# Fitting a minibinder to a bacterial oxidoreductase

Our starting design is an 82-residue minibinder made of strands and helices, and for now it has no well-defined seat on its target, a bacterial NAD(P)-dependent oxidoreductase of the SDR family. Every complex here is modeled, and every binding outcome is a prediction rather than a measurement.

Here is the target, possibly just one domain of the enzyme: MRKTWLITGCSSGLGGHIAAMAAARGDRVVATARDPALLQPLVRQFPENLRAVQLDVTKPASVAAAIAYAEREFGGLDVLVNNAGIGFIGAVEEAEPSEYRPDSR

And here is the starting design: MDFFADIYGGNFSLYYKDKKGNVYRVKLEKASIEFIVEFLSNKEFAKKKIKEIYEKYPEIVDIEKIEDFEAYSIVPLKLKEQ

Folding the sequences together gives this model.
């Protein structure tokens, strides 16, 4: 069964490579970056199963919007890869965790 | 099955949630992109690797149950139930 991925920080290094490999395997990928224009090469390479979406991990509303996009476009989300920073996992679905912040150190 | 990856400072933390709802973190200092993708997409591969680490590689001790993860909450993705 095809899996649906949401990957943060895809405009550089590891995130983009993970996104490309997951898409090349036939999975559905929501690749994200603060500036999704940087992801257009990935979209052109996998136009059927990869989408570029804006996501700023420091803004809970942005994270919620990206998750909602995955639900509408691909019917769900199976894999989350947080490559943009630490402490992102879980905040979006559980409401407003005010203590939830990126660990800068 | 709920799998998560968190990449910080060049290190990889892979999270596995078992059937009882326990969350385990498997810390990797170095992993190929292929290994990460296979681990996160293939349930049987992930189970086998967790079992292999526990049984065959005593120098790997960073499989830990996450109980007090206040700053980094791991929550099952609601979307899997669809």
């Amino acid at each position: 069964m095809r899996k649906t991925w949401l990957i943060t920080g895809c405009s550089s290094g590891l995130g983009g490579h993970i996104a490309a490999m997951a898409a090349a395997r036939g999975d559905r990928v929501v690749a994200t970056a603060r500036d999704p224009a940087l992801l257009q090469p990935l979209v052109r390479q996998f136009p059927e199963n990869l989408r570029a979406v804006q996501l700023d991990v420091t803004k809970p509303a942005s994270v919620a919007a990206a998750i909602a996009y995955a639900e509408r476009e691909f019917g769900g989300l199976d894999v989350l890869v947080n490559n943009a920073g630490i402490g992102f996992i879980g905040a979006v679905e559980e409401a407003e965790p005010s203590e939830y912040r990126p660990d800068s150190r | 099955m709920d799998f998560f990856a968190d990449i910080y400072g060049g290190n990889f933390s892979l999270y596995y949630k078992d059937k009882k709802g326990n969350v385990y973190r498997v810390k990797l200092e170095k992993a190929s992109i292929e290994f990460i993708v296979e681990f996160l997409s293939n349930k049987e591969f992930a189970k086998k690797k967790i079992k292999e680490i526990y049984e065959k590689y005593p120098e790997i001790v960073d499989i830990e149950k996450i109980e007090d993860f206040e700053a980094y909450s791991i929550v099952p993705l609601k979307l899997k139930e669809q």

We compare each candidate with its parent, the best design up to that point. Mutations are always in the binder, and I will say when a residue belongs to the target.

## The first helix and the strands

The binder with V37L is predicted to underperform the parent. Leucine lengthens a hydrophobic side chain in the first helix, but neither design can be placed reliably on the target, so we have no contacts to explain the drop. We keep valine.

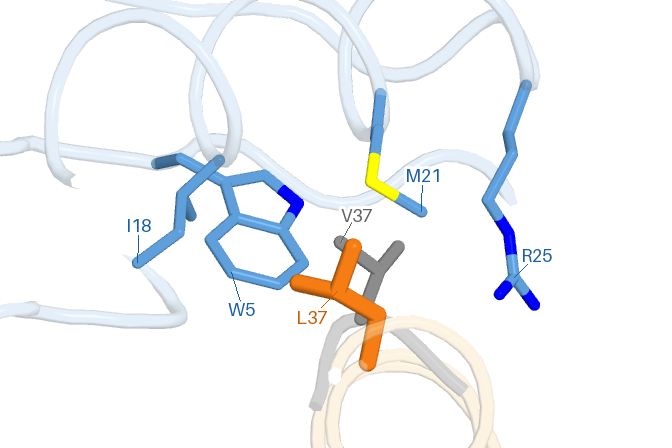
V37L, with the old side chain in gray, the new one in orange, and target W5, I18, M21 and R25 in blue. The close-ups each come from a single predicted structure, whose polar contacts are dashed; only those that persist from model to model count as bonds in the text.

As long as E64K is included, the binder is expected to outbind the parent by a wide margin. This mutation turns a negative charge positive in the fourth strand, and the complex now has a defined pose. Yet K64 makes no consistent contact with the target. The effect may be indirect, through overall charge or the binder's own fold. This candidate becomes the parent.

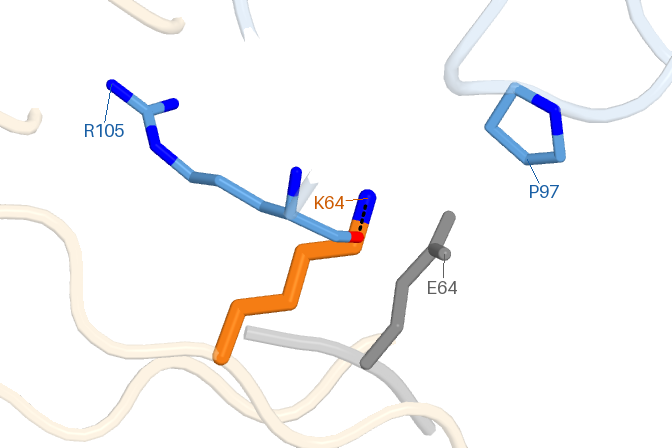
E64K with target P97 and R105, the old binder overlaid on the new pose.

The model suggests that F3L and L79E together leave affinity far lower than before. In the parent, F3 of the first strand forms backbone hydrogen bonds with target D78 and L80, as neighboring strands do in a sheet, and rests against target V79. With leucine, the binder moves and only the bond to target L80 survives. Position 79, in a binder loop, has no regular contact either way. Losing the ring is a plausible cause, though we cannot separate the two mutations, and we keep neither.

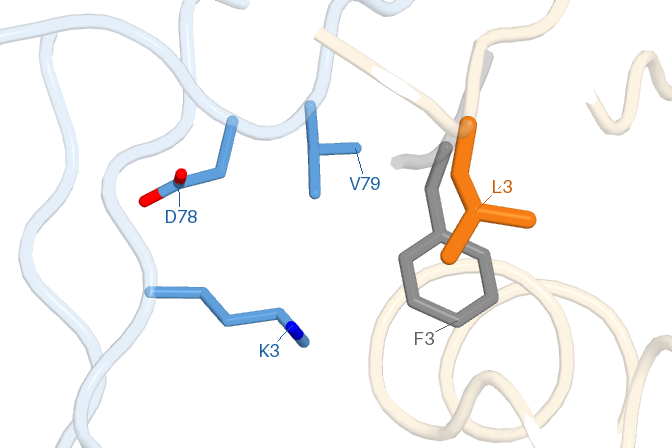
F3L beside target K3, D78 and V79.

## The third helix and the first strand

The binder with S13F, K43E, S73A and K78L is predicted to outbind the parent. The pose adjusts, and in the third helix L78 settles against target P60 and V63, where lysine had no lasting partner. A nonpolar side chain suits those two nonpolar residues. E43, in the second helix, now grazes the oppositely charged target K3. Position 73 brushes target L80 both before and after, and position 13, in the second strand, stays out of the interface. L78 is a tempting explanation, but the gain belongs to the set, and all four go forward.

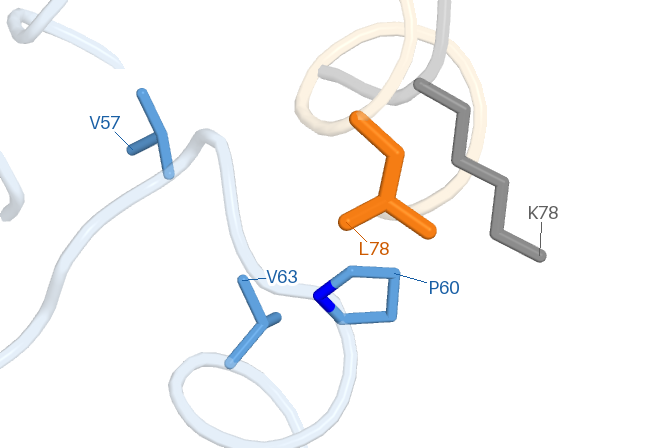
K78L with target V57, P60 and V63, the old binder overlaid on the new pose.

With Y8H included, the binder is expected to track the parent closely. Tyrosine, in the first strand, lies against target I86, while the smaller histidine only skims target G85 in a shifted pose. Apparently that tyrosine contact is dispensable, but with nothing gained, Y8 stays.

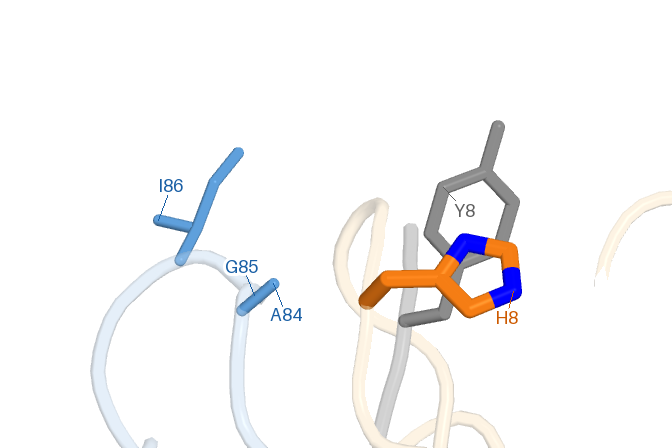
Y8H near target A84, G85 and I86.

The model suggests that F12L, E34W, A73F and L77Y leave affinity lower than before. As the binder repositions, residue 12 trades target L14 for F88, and W34 in the first helix keeps target M21 while adding E99. In the third helix, F73 loses alanine's light touch on target L80, and Y77 exchanges target V63 for V57 and hydrogen bonds to target N82.

Elsewhere, binder D2 gains a salt bridge to target K3 and binder K30 meets target R101, but binder I74 leaves target I67. Notice that new contacts need not add up to a better design. Perhaps two added rings crowd the third helix. We stay with the parent.

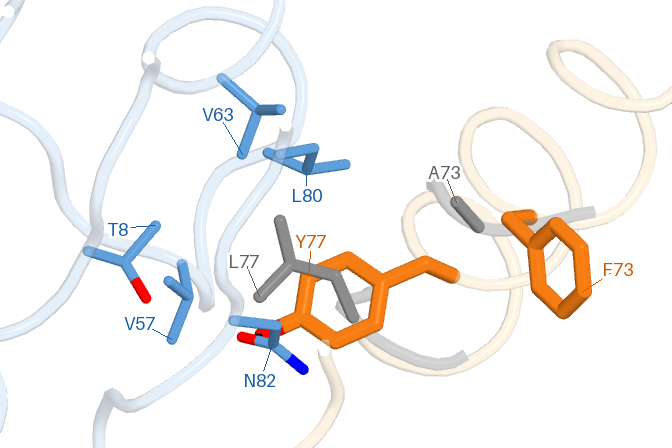
L77Y and A73F with target T8, V57, V63, L80 and N82.

The binder with A5V is predicted to underperform the parent. In the first strand, both residues make backbone hydrogen bonds to target L80 and N82 and sit against target V81. The pose changes, however, and binder Y8 loses target I86. Since Y8H gave up that contact at no clear cost, I suspect instead that valine's branch, right beside the backbone, disturbs how the strands sit together. Alanine stays.

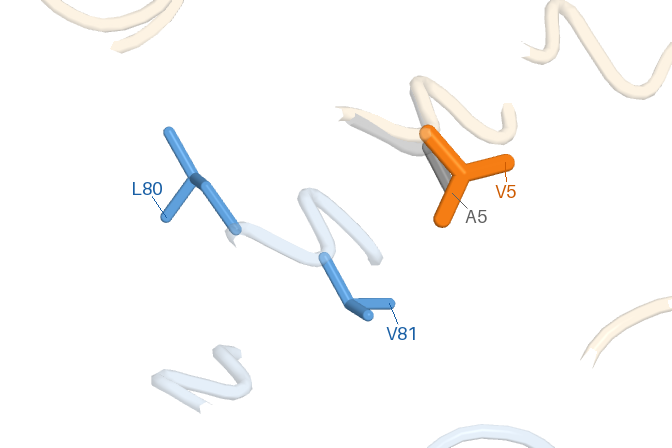
A5V next to target L80 and V81.

When L28I, Y57F, I74V and E81R are included, the binder is expected to fall far short of the parent. The shorter V74 gives up target I67 and only brushes target F88. I28, in the third strand, picks up target P102, and loop residue F57 picks up target E99, while loop position 81 remains unengaged. In the altered pose, binder F4 reaches target F88 and binder S41 hydrogen bonds to target R25, but the first strand loses its packing against target V79 and I86. The new contacts seem a poor exchange for the old, and we discard the set.

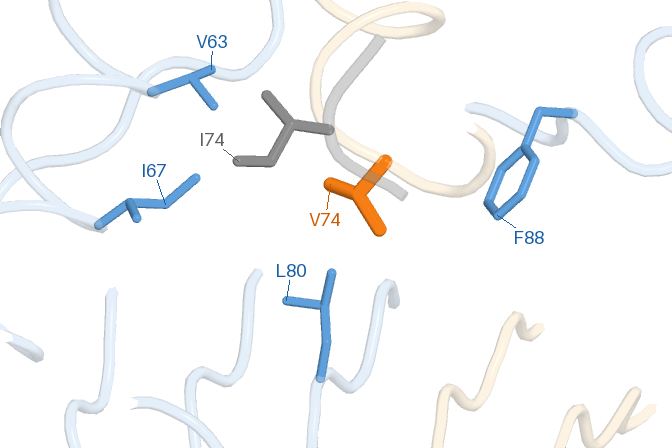
I74V with target V63, I67, L80 and F88.

The model suggests that A5W, E59Y, I74F and L78T leave affinity much lower than before. No reliable pose remains. Loop residue E59 had no regular partner, but the other three did: A5 with the target's strand, I74 with target I67, and L78 with target P60 and V63. Large rings may not fit the first two sites, and threonine offers the third less nonpolar surface. We cannot assign the blame, and none is kept.

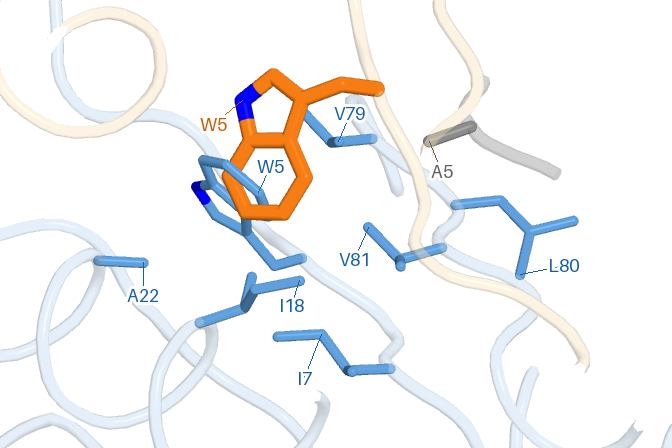
A5W overlaid on the earlier design's pose, among target residues including W5, I18, V79 and V81.

## The second helix, the loops and their neighbors

The binder with I53Y and D62E is predicted to outbind the parent. In the second helix, isoleucine had no stable target contact, whereas Y53 lies against target P97. Aromatic rings often stack well on proline, so this is a reasonable source of the gain. D62E lengthens an acidic side chain in the fourth strand without engaging the target, though it could still contribute. Both enter the new parent.

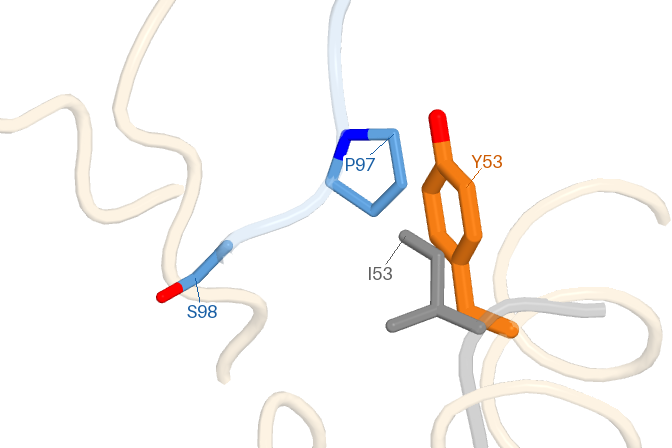
I53Y beside target P97 and S98.

As long as D2S and A5L come together, the binder is expected to track the parent closely. Loop position 2 keeps its backbone hydrogen bond to target D78, a bond that needs no particular side chain. L5 preserves alanine's contacts with target L80, V81 and N82, and binder I7 gains target N83. So size alone is unlikely to explain the valine result. Leucine branches farther from the backbone, which may help, although the parent also differs and S2 comes along. We retain D2 and A5.

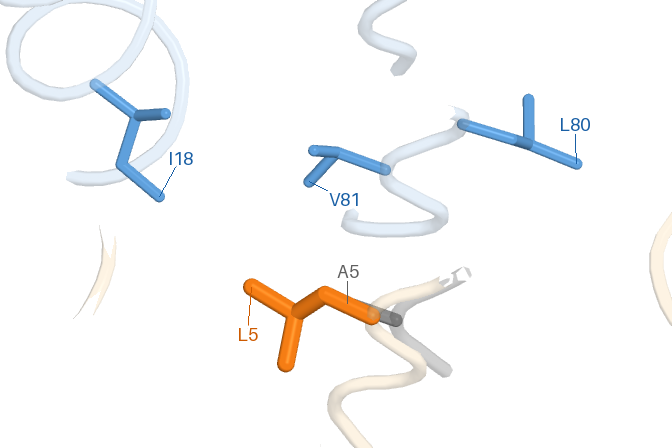
A5L with target I18, L80 and V81.

The model suggests that F35Y and L77E leave affinity lower than before. In the parent, F35 of the first helix touches target A95, and L77 nestles among target T8, V57, V63, L80 and N82. Neither replacement holds any of those contacts. The binder shifts, with its I74 gaining target V63 and its L78 losing target P60. Burying a charge in a largely nonpolar pocket is usually costly, which makes glutamate my main suspect, though tyrosine's hydroxyl may matter too. Both are dropped.

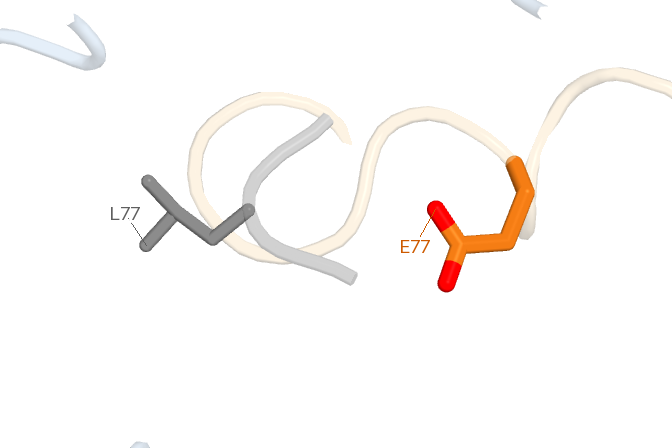
L77E, with the old binder overlaid on the new pose and no target residue near enough to draw.

The binder with K20D is predicted to match the parent. This loop position makes no consistent target contact with either charge, which fits the lack of effect. We leave it as lysine.

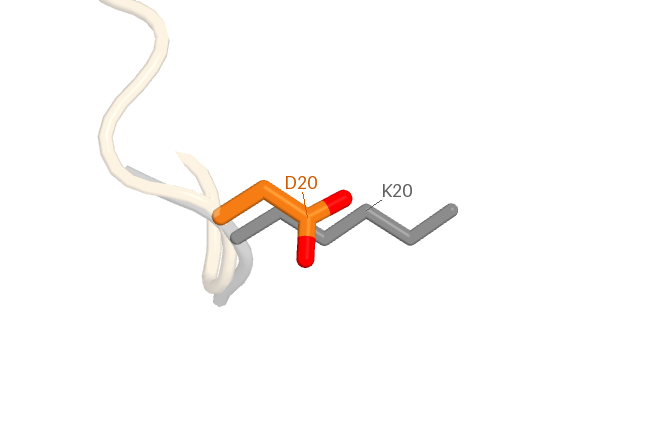
K20D, with no target residue within drawing range.

## The first helix and the paired strands

With A5N, E29V, V37I and A73E included, the binder is expected to underperform the parent badly. It no longer finds a defined position. In the parent, V37 fits among target W5, I18, M21 and R25, loop residue E29 meets target S98, and A5 and A73 lie by target V81 and L80, respectively. Polar groups beside that hydrophobic strand, or extra bulk at position 37, could each be responsible. The parent stands.

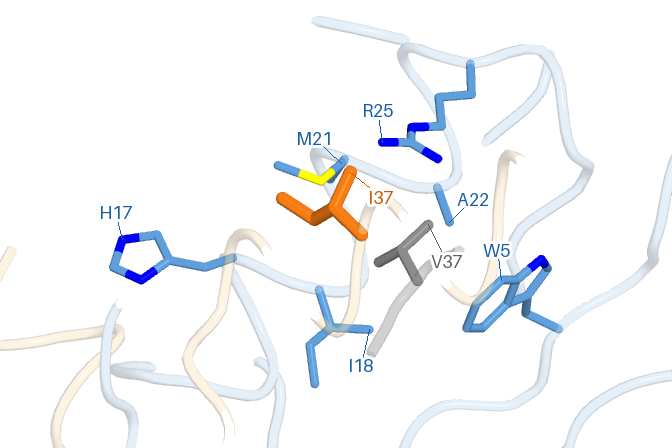
V37I overlaid on the earlier design's pose, with target W5, H17, I18, M21, A22 and R25.

The model suggests that A5G and V37K leave affinity far lower than before. Again there is no dependable pose. Glycine removes the methyl group beside target V81 and tends to loosen a strand. Lysine brings a long, positive side chain to a mostly hydrophobic patch bordered by target R25, itself positive. Either might be enough, and we take neither.

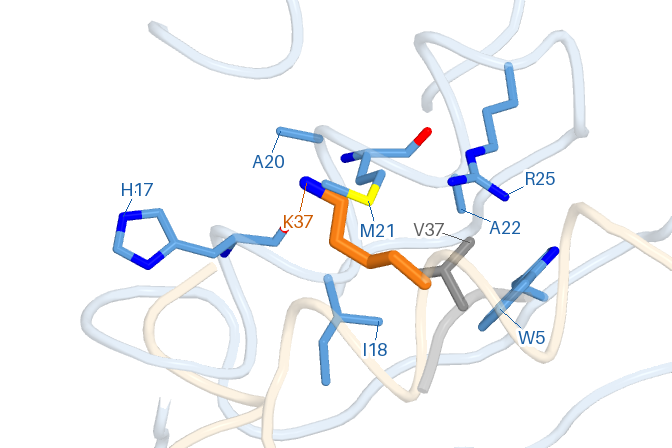
V37K overlaid on the earlier design's pose, among target residues including W5, I18, M21 and R25.

The binder with F4E and E81K is predicted to underperform the parent. In the first strand, E4 still contacts target L80, as phenylalanine did, and even adds a hydrogen bond to target N82. Binder position 81 stays out of contact. But the pose moves: although binder M1 gains target V79, binder V37, L77 and L78 lose target I18, N82 and P60, respectively. The added contacts apparently cannot repay looser packing along two helices, so we keep the parent.

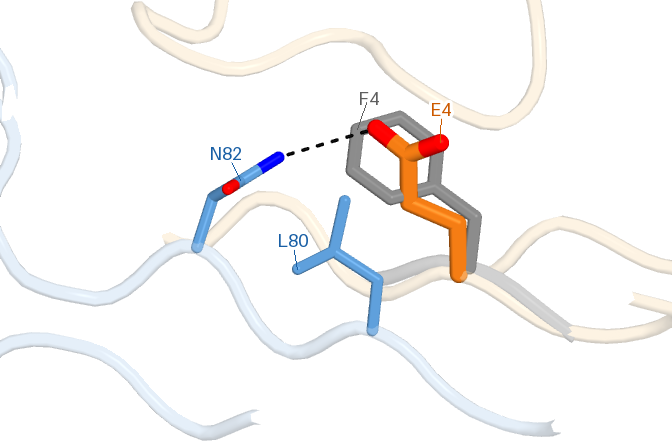
F4E beside target L80 and N82.

As long as F3N is included, the binder is expected to underperform the parent. Asparagine retains the backbone bonds to target D78 and L80 and still touches target V79. The losses appear farther away as the binder shifts: its I33 leaves target L14, its V37 leaves target I18, and its L77 leaves target N82. Taken with the F3L candidate, this suggests that the ring helps set the orientation of the whole binder. F3 stays.

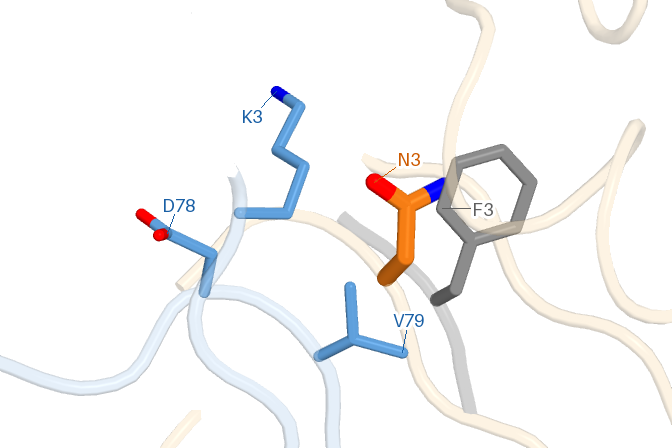
F3N with target K3, D78 and V79.

## The whole interface

The best design overall is the parent that emerged with I53Y and D62E. It also carries E64K, S13F, K43E, S73A and K78L, and is predicted to bind far better than the starting design, with a well-defined interface.

Here is its sequence: MDFFADIYGGNFFLYYKDKKGNVYRVKLEKASIEFIVEFLSNEEFAKKKIKEYYEKYPEIVEIKKIEDFEAYAIVPLLLKEQ

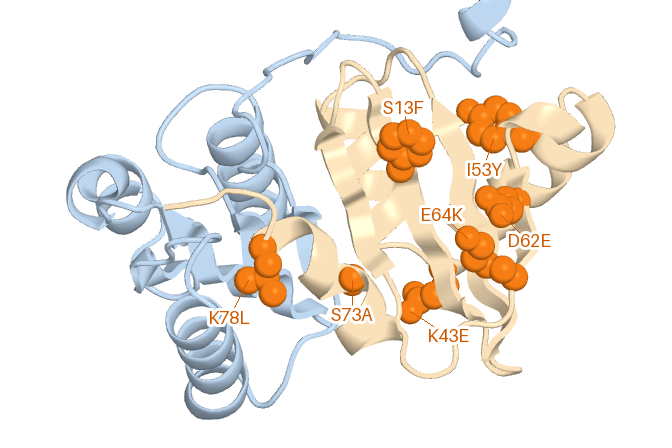
The final complex, with the target in pale blue, the binder in pale orange, and side chains that differ from the start as orange spheres.

So what does this target want? The predictions favor a binder strand, here residues 3 to 7 extended by loop residue D2, whose backbone pairs with target D78, L80 and N82. They favor phenylalanine at binder positions 3 and 4, against target V79 and L80, and alanine at position 5, where leucine also appears tolerated.

They also favor hydrophobic packing from two helices. Binder I33, I36, V37 and L40 cover the patch around target W5, L14, I18 and M21, and no candidate replacing V37 does better. Binder I74, L77 and L78 present aliphatic side chains to target V57, P60, V63 and I67. Around this core, binder Y53 and Y57 meet target P97, and binder E38 and E43 form salt bridges with target R25 and K3. Binder K64 is worth keeping too, although no contact explains its large predicted benefit.

The predictions argue against asparagine at binder position 3 and valine at 5, each tried alone. Less certainly, because the mutations came in groups, they argue against charges at 4, 37 and 77, against glycine, asparagine or tryptophan at 5, and against resizing I74. Above all, they favor keeping the strand and both helices seated together over gaining a contact that unsettles them.